This note concerns an antitoxin component of a toxin-antitoxin system from Aneurinibacillus, a ribbon-helix-helix domain protein; the sequence shown may be one domain of it. Antitoxins of this kind typically neutralise a partner toxin. The binder is a nanobody of 116 residues. Every structure and every binding outcome here is computed; none is measured, and whether any design really binds is unknown.

Target sequence: MSEKRMRKSPATAIQREVNKRKKSEWIESAWPVFKAERFEMAGALFDCEANAELTKQEVKQKLDAYLHPKEDKNVNSTN

Starting binder sequence: QVQLVESGGGLVQPGGRLRLSCAASGFTDDAYSMQWYRQSPGTERELVAAIGMGGDFIDYGDSVKGRFTISRDNAKTTVYLEMNSLKPEDTATYYCSARRRSPYYWGRGTQVTVSS

Predicted structure:
Amino acid sequence: MSEKRMRKSPATAIQREVNKRKKSEWIESAWPVFKAERFEMAGALFDCEANAELTKQEVKQKLDAYLHPKEDKNVNSTN
Amino acid sequence: QVQLVESGGGLVQPGGRLRLSCAASGFTDDAYSMQWYRQSPGTERELVAAIGMGGDFIDYGDSVKGRFTISRDNAKTTVYLEMNSLKPEDTATYYCSARRRSPYYWGRGTQVTVSS
């Protein structure tokens, strides 16, 4: 009796809160979730495996690093 | 120096076809996405098509989906926009852009005019 209740409640809630999605799903949600273009998200996640699963936090970190890199390595960026 | 050079624009009748090319040089590798944008006088620049690094991501604007095709060569230095079933509404200056992690790189644009 009690084992069934414990199994259903806490595990389900925890799994939903630590929600990983596939790379392709994050690209599809680029605008509604992050206000980024789909191709920008695809670029940010390019080095991830096609079947990679990531949390929203991991995706946010990769996207921010992609959109706002520190400094150009070579001085000859287009300007 | 990174350079993007568009070509293939011109005057065409409605229902016609054009193929735009964008040649990229000055990149040290092919790890950049490429996009086509267009702009008519008095309008905002709009995304037409995008192709990701390695060619595995492709997207289109709603107004051109099904009529335009973006592709990238094996060397990843040239991107094409195949434009079919052209309409007067497609008249614009078409710009190529590239992105890897820095600001966008832009070409000077090529004119496409669809008119009787």

Residues are numbered sequentially along each chain as shown, not by an antibody scheme. The target site is mostly helical. Helical residues I27, F39, A42, G43 and L67 offer greasy or small surface, Y66 adds an aromatic ring, and R38 and E40 bring opposite charges. Loop residues E37, F46, H68 and P69 complete it. The starting design is the first running best, and the model does not place it on the target with confidence, so its contacts are unknown.

Mutant 1: R101G

R101 lies in CDR3 of the binder. The mutation replaces a long, positively charged side chain with none at all; what R101 touches beforehand is unresolved. With R101G, this binder is predicted to grip the target about the same, and the starting design remains the running best. G101 has no reliable placement either, so the contacts cannot explain the result.

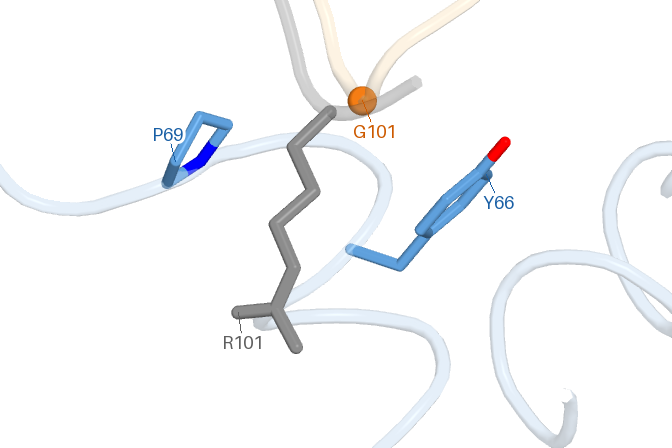
Close-up of R101G, with the old side chain in gray, the new one in orange and target residues Y66 and P69 in blue. Here and below, any dashes link polar atoms that lie close in one sampled model; the description keeps to bonds found in a majority of the models.

Mutant 2: Y105M

Y105, also in CDR3, changes from an aromatic residue with a hydroxyl to a flexible, greasy methionine. Its contacts in the running best are unresolved. For the Y105M variant, we'd expect binding to be on par with the running best's, so the mutation is not carried forward. The pose stays uncertain, and no contact-based reason can be given.

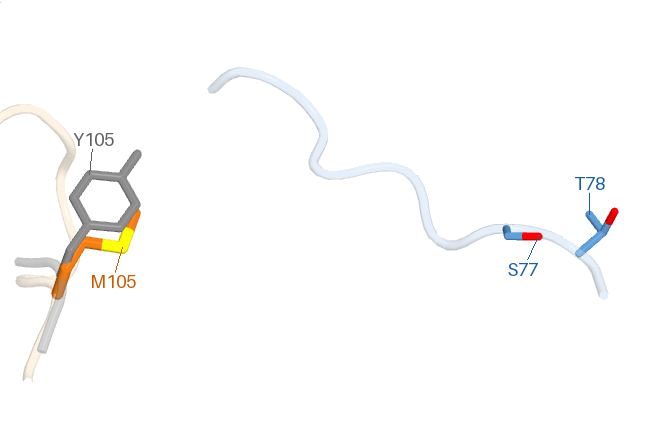
Close-up of Y105M, with target residues S77 and T78.

Mutant 3: Y104V

The neighbouring CDR3 residue, Y104, becomes valine, which is smaller and has neither ring nor hydroxyl. Again the starting contacts are unknown. Next to the running best, the Y104V variant is predicted to bind the target equally well, and the starting design is kept. Without a dependable pose for V104, this says little about what the tyrosine does.

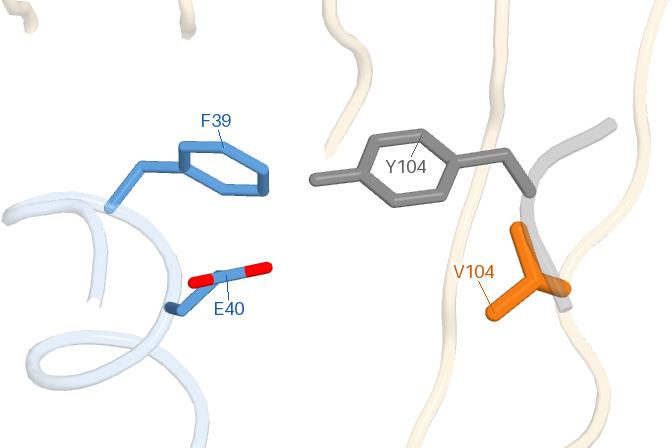
Close-up of Y104V, with target residues F39 and E40.

Mutant 4: G54V + D59T

Two CDR2 mutations arrive together: G54V adds a small greasy side chain, and D59T swaps a negative charge for a neutral, polar group. Neither old residue has a settled contact. The binder is altered by G54V + D59T. Its grip on the target is thereby loosened, the model predicts, and the starting design stays. Neither new residue is placed reliably, and the pair does not reveal which mutation is responsible.

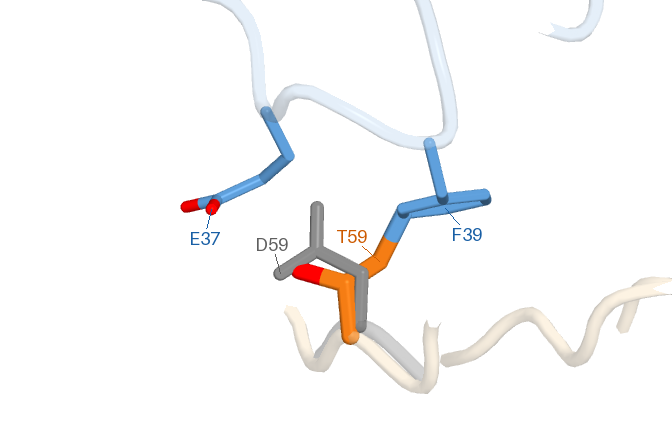
Close-up of D59T, with the old binder laid onto the new pose and target residues E37 and F39.

Mutant 5: A31R

A31 sits in CDR1, and its contacts are unresolved. The mutation trades a small neutral side chain for a long, positively charged one. Introduce A31R and what you get is a predicted improvement in binding; this mutant becomes the running best. R31 now lies against the target's F46 and forms a salt bridge with D47. A likely reason is that arginine brings both the length and the charge to meet an acidic residue, where alanine has neither.

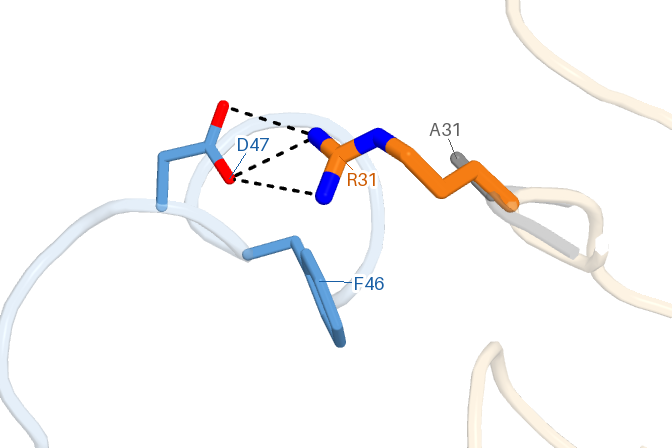
Close-up of A31R, with target residues F46 and D47.

Mutant 6: P103V

P103, in CDR3, has no lasting contact with the target in the running best. The mutation replaces its rigid ring with a branched, greasy side chain. Of the two, the running best and the P103V variant, the better binder of the target is predicted to be the running best, which is kept. The variant has no dependable pose. With no direct contact to lose, the cause may be a change in the loop itself, but the contacts do not show it.

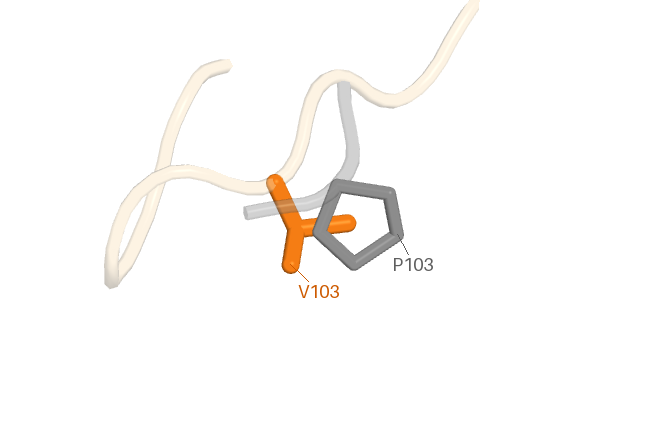
Close-up of P103V, laid onto the earlier design's pose, with no target residue close enough to be drawn.

Mutant 7: F57P

F57, in CDR2, rests against I27, R38, F39 and A42 of the target, a broad and largely greasy patch. The mutation puts proline there. With F57P, this binder is predicted to grip the target far worse, and the running best is unchanged. The model no longer finds a trustworthy pose. Proline lacks the aromatic ring that covers this patch, which probably accounts for much of the loss.

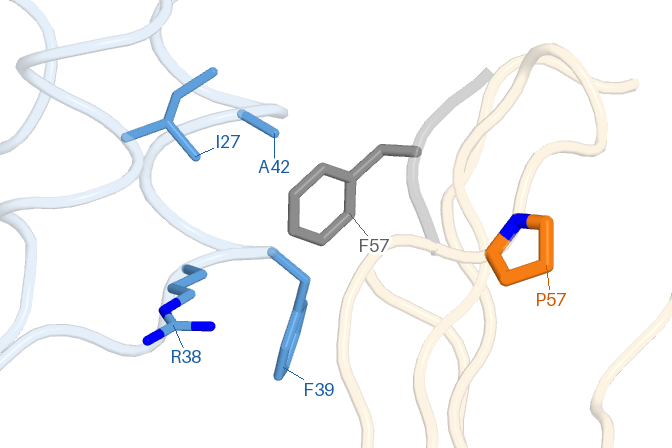
Close-up of F57P, laid onto the earlier design's pose, with target residues I27, R38, F39 and A42.

Mutant 8: R99D

R99, in CDR3, makes a salt bridge with the target's E40. The mutation reverses its charge. For the R99D variant, we'd expect binding to be weaker than the running best's, so R99 stays. The pose becomes unreliable. The likely reason is simple: aspartate would set a negative charge near a negative E40, replacing attraction with repulsion.

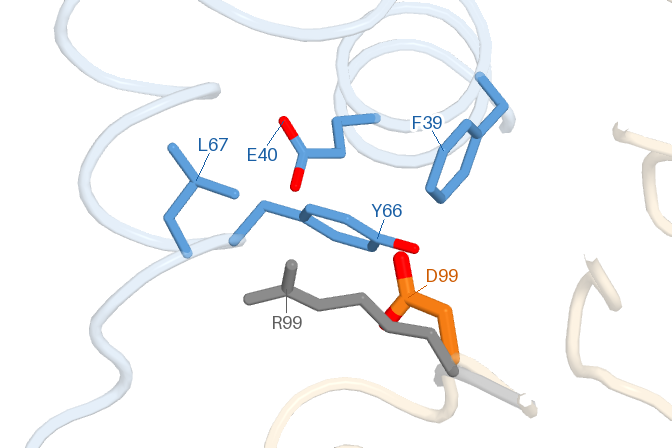
Close-up of R99D, laid onto the earlier design's pose, with target residues F39, E40, Y66 and L67.

Mutant 9: M53I

M53, in CDR2, sits against G43 and F46 of the target. Isoleucine is also greasy, but branched and stiffer. Next to the running best, the M53I variant is predicted to bind the target far worse, and it is dropped. No confident placement of I53 emerges. Since greasiness is retained, the difference may lie in shape, though the contacts cannot confirm that.

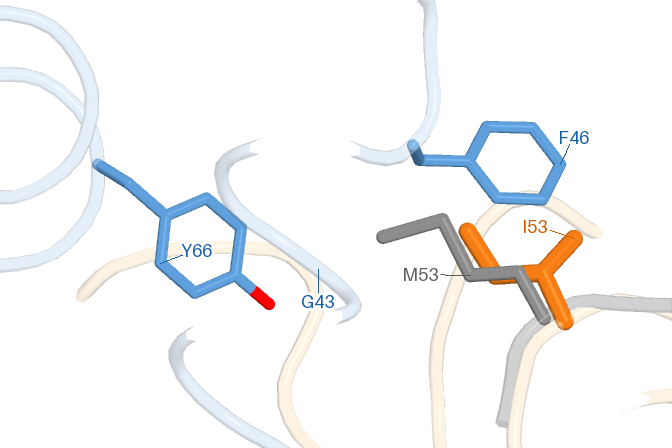
Close-up of M53I, laid onto the earlier design's pose, with target residues G43, F46 and Y66.

Mutant 10: Y104K

In the running best, Y104 of CDR3 is seen against the target's F39, with a hydrogen bond to E40. The mutation installs a flexible, positively charged lysine. The binder is altered by Y104K. Its grip on the target is thereby loosened, by the model's estimate, and Y104 is retained. K104 has no settled pose. Lysine's charge might in principle suit E40, but it has no aromatic ring to set against F39, a plausible reason for the decline.

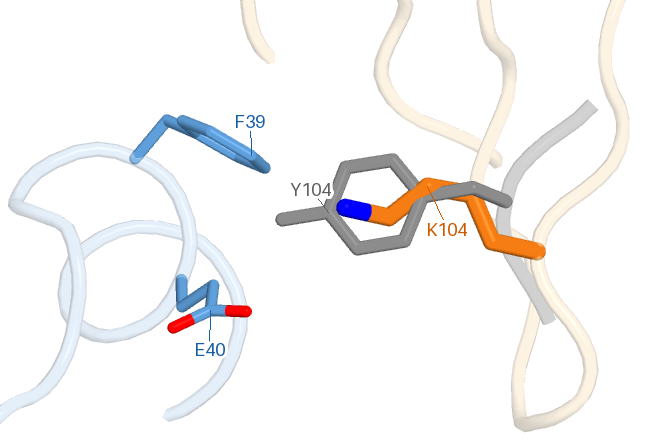
Close-up of Y104K, with target residues F39 and E40.

Mutant 11: G52L + R99Y

G52, in CDR2, makes no lasting target contact, while R99 of CDR3 holds its salt bridge with E40. The first mutation adds a greasy side chain; the second exchanges charge for an aromatic ring. Introduce G52L + R99Y and what you get is a predicted improvement in binding, and both go into the new running best. L52 covers A42, G43 and F46, while M53 gives up G43 and F46. Y99 leaves E40 for Y66 and L67, packing on both and hydrogen-bonding to their backbones. Added greasy and aromatic contact probably helps, but the two contributions cannot be separated.

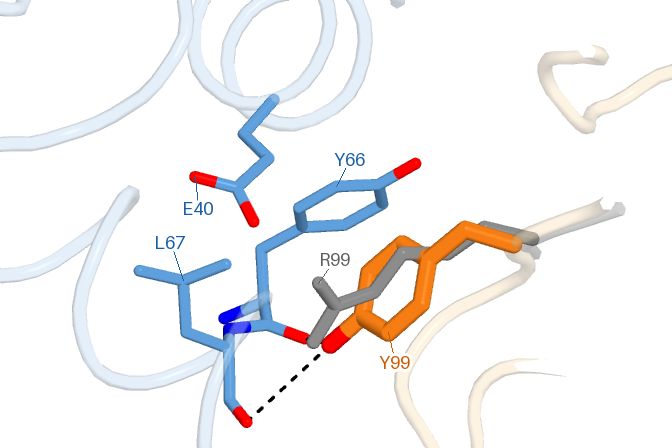
Close-up of R99Y, with target residues E40, Y66 and L67.

Mutant 12: G54E

G54, in CDR2, only grazes the target's F46. The mutation supplies a longer, negatively charged side chain. Of the two, the running best and the G54E variant, the better binder of the target is predicted to be the variant, which becomes the running best. E54 now packs on F46, and D59 of the binder comes to rest on R38. The likely gain is reach: glycine has no side chain to lay against F46.

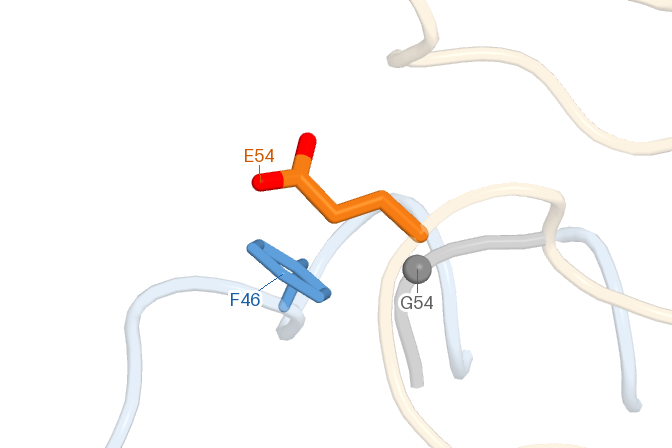
Close-up of G54E, with target residue F46.

Mutant 13: R31Y + Y99R

R31 touches F46 and pairs with D47; Y99 packs on Y66 and L67 and hydrogen-bonds to their backbones. The mutations put an aromatic residue in CDR1 and return arginine to CDR3. With R31Y + Y99R, this binder is predicted to grip the target far worse, and the running best stands. Y31 keeps F46 but not D47. R99 regains the E40 salt bridge, packs on F39 and bonds through its own backbone to Y66. R101 loses Y66, and S102 trades packing on P69 for a backbone bond to L67. Regaining one salt bridge evidently does not compensate, though blame cannot be divided between the mutations.

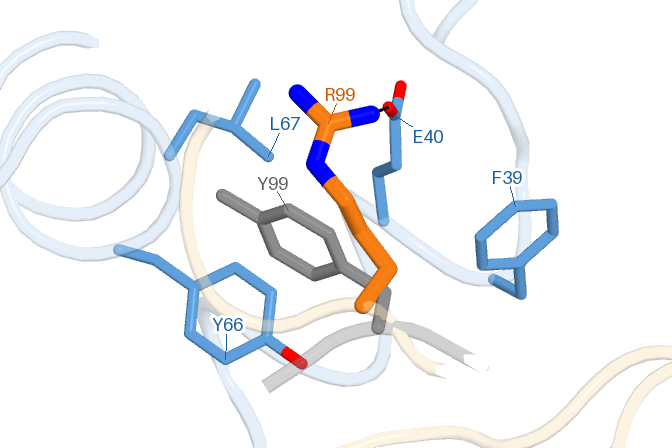
Close-up of Y99R, with target residues F39, E40, Y66 and L67.

Mutant 14: F57W + R101E

F57 covers I27, R38, F39 and A42, and R101 packs on Y66. The mutations enlarge the CDR2 aromatic and reverse the CDR3 charge. For the F57W + R101E variant, we'd expect binding to be far weaker than the running best's, so neither is kept. W57 retains all four of F57's contacts, while E101 moves to P69. D59 loses R38 and S102 loses P69. These side losses may contribute, but the contacts do not show which mutation matters more.

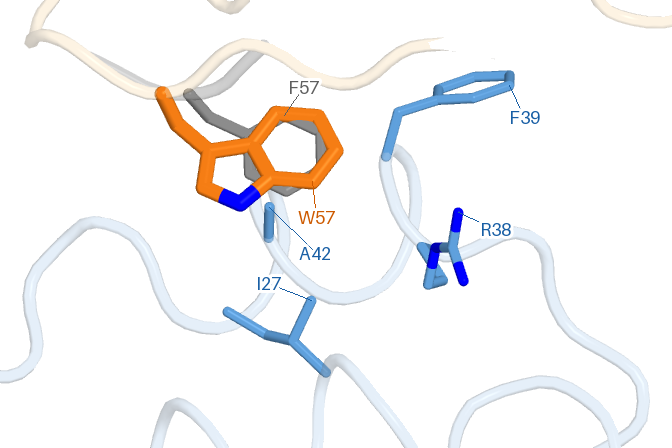
Close-up of F57W, with target residues I27, R38, F39 and A42.

Mutant 15: R31Y + L52Q

R31 again starts on F46 and paired with D47, and L52 packs on A42 and G43. One mutation removes a charge; the other makes a greasy side chain polar. Next to the running best, the R31Y + L52Q variant is predicted to bind the target worse, and it is set aside. Y31 stays on F46 without the salt bridge, Q52 has only marginal contact with A42 and G43, and Y99 loses its bond to the backbone of L67. Polar glutamine probably suits this small, greasy surface less well than leucine, but R31Y may share the blame.

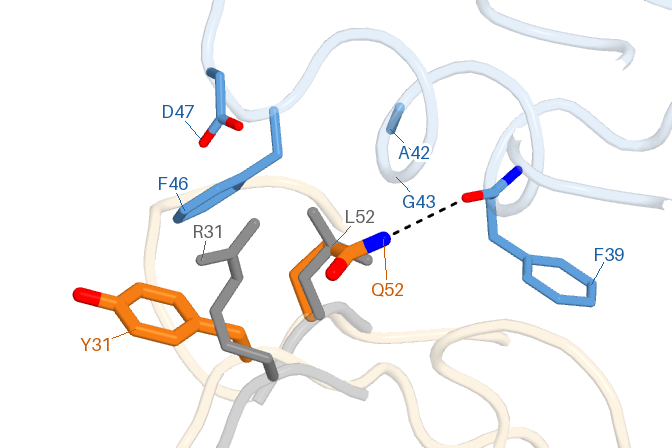
Close-up of R31Y + L52Q, with target residues F39, A42, G43, F46 and D47.

Mutant 16: E54V + P103V

E54 packs on F46, and P103 has no lasting target contact. The mutations place valine at both positions, in CDR2 and CDR3. The binder is altered by E54V + P103V. Its grip on the target is thereby tightened, the model predicts, and both mutations join the running best. V54 still packs on F46, and V103 still makes no lasting contact. Y99 shifts to F39 and E40, with a hydrogen bond to E40, but gives up the backbone of Y66; R31 loses its salt bridge with D47. Uncharged valine may suit F46 better than glutamate, though P103V could also contribute.

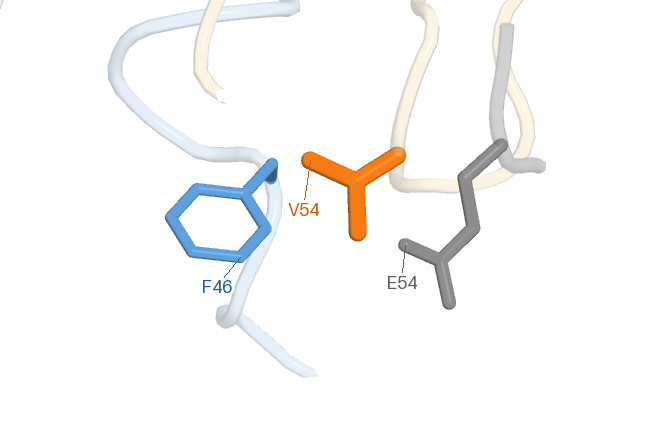
Close-up of E54V, with target residue F46.

Mutant 17: A50I + D59N

A50 packs on F39, and D59 both packs on R38 and forms a salt bridge with it. These CDR2 mutations enlarge the first side chain and remove the second's charge. Introduce A50I + D59N and what you get is a large predicted decline in binding, so the running best is unchanged. Neither new residue has a reliable pose. Losing the charge that pairs with R38 is a likely factor, but crowding by the larger I50 is also possible.

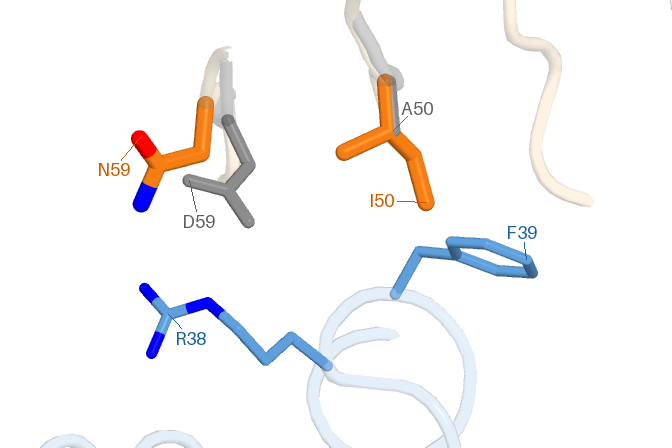
Close-up of A50I + D59N, laid onto the earlier design's pose, with target residues R38 and F39.

The overall best

Mutant 16 is the overall best. It carries A31R, G52L, G54V, R99Y and P103V, and is predicted to bind far better than the starting design, in a pose the model now holds with confidence.

Final binder sequence: QVQLVESGGGLVQPGGRLRLSCAASGFTDDRYSMQWYRQSPGTERELVAAILMVGDFIDYGDSVKGRFTISRDNAKTTVYLEMNSLKPEDTATYYCSAYRRSVYYWGRGTQVTVSS

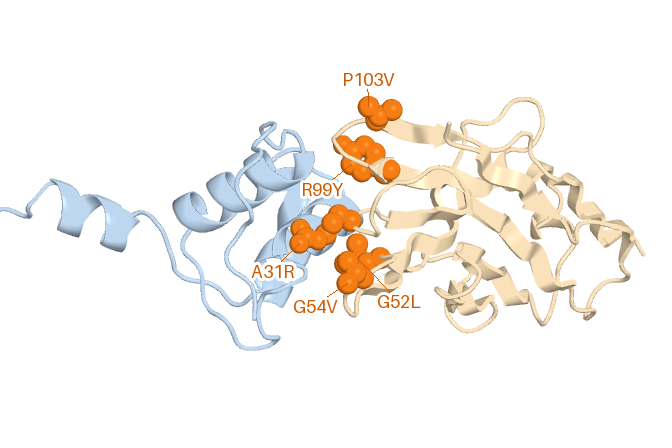
The whole final complex, with the target in pale blue, the binder in pale orange and the side chains that differ from the start as orange spheres.

What this target wants from a binder

The predictions favor a greasy, partly aromatic surface centred on the target's F39, with charge used sparingly at its edge. F57 is the broadest contact, covering I27, R38, F39 and A42. Proline there is strongly disfavored; tryptophan keeps the contacts but fares badly alongside R101E, so its own effect is unknown. S33, Q35, L47, A50 and Y104 also meet F39. Position 50 seems to want a small side chain, though I50 is tested only with D59N.

At position 52, leucine suits A42 and G43, and at 54, valine suits F46; each gain comes with a partner mutation. D59 is best left acidic opposite R38, since both replacements accompany declines, again in pairs. Arginine is favored at 31, but not simply for its salt bridge, which is absent from the final design.

In CDR3, tyrosine at 99 and 104 looks most useful near F39 and E40. An acid at 99 is best avoided, as is lysine at 104. Y104V and R101G appear neutral only in the starting design, whose pose is uncertain, so they are weak evidence that those positions are free to change. P103V is unfavorable alone in an earlier background yet present in the final design, a reminder that a mutation's predicted value depends on its surroundings.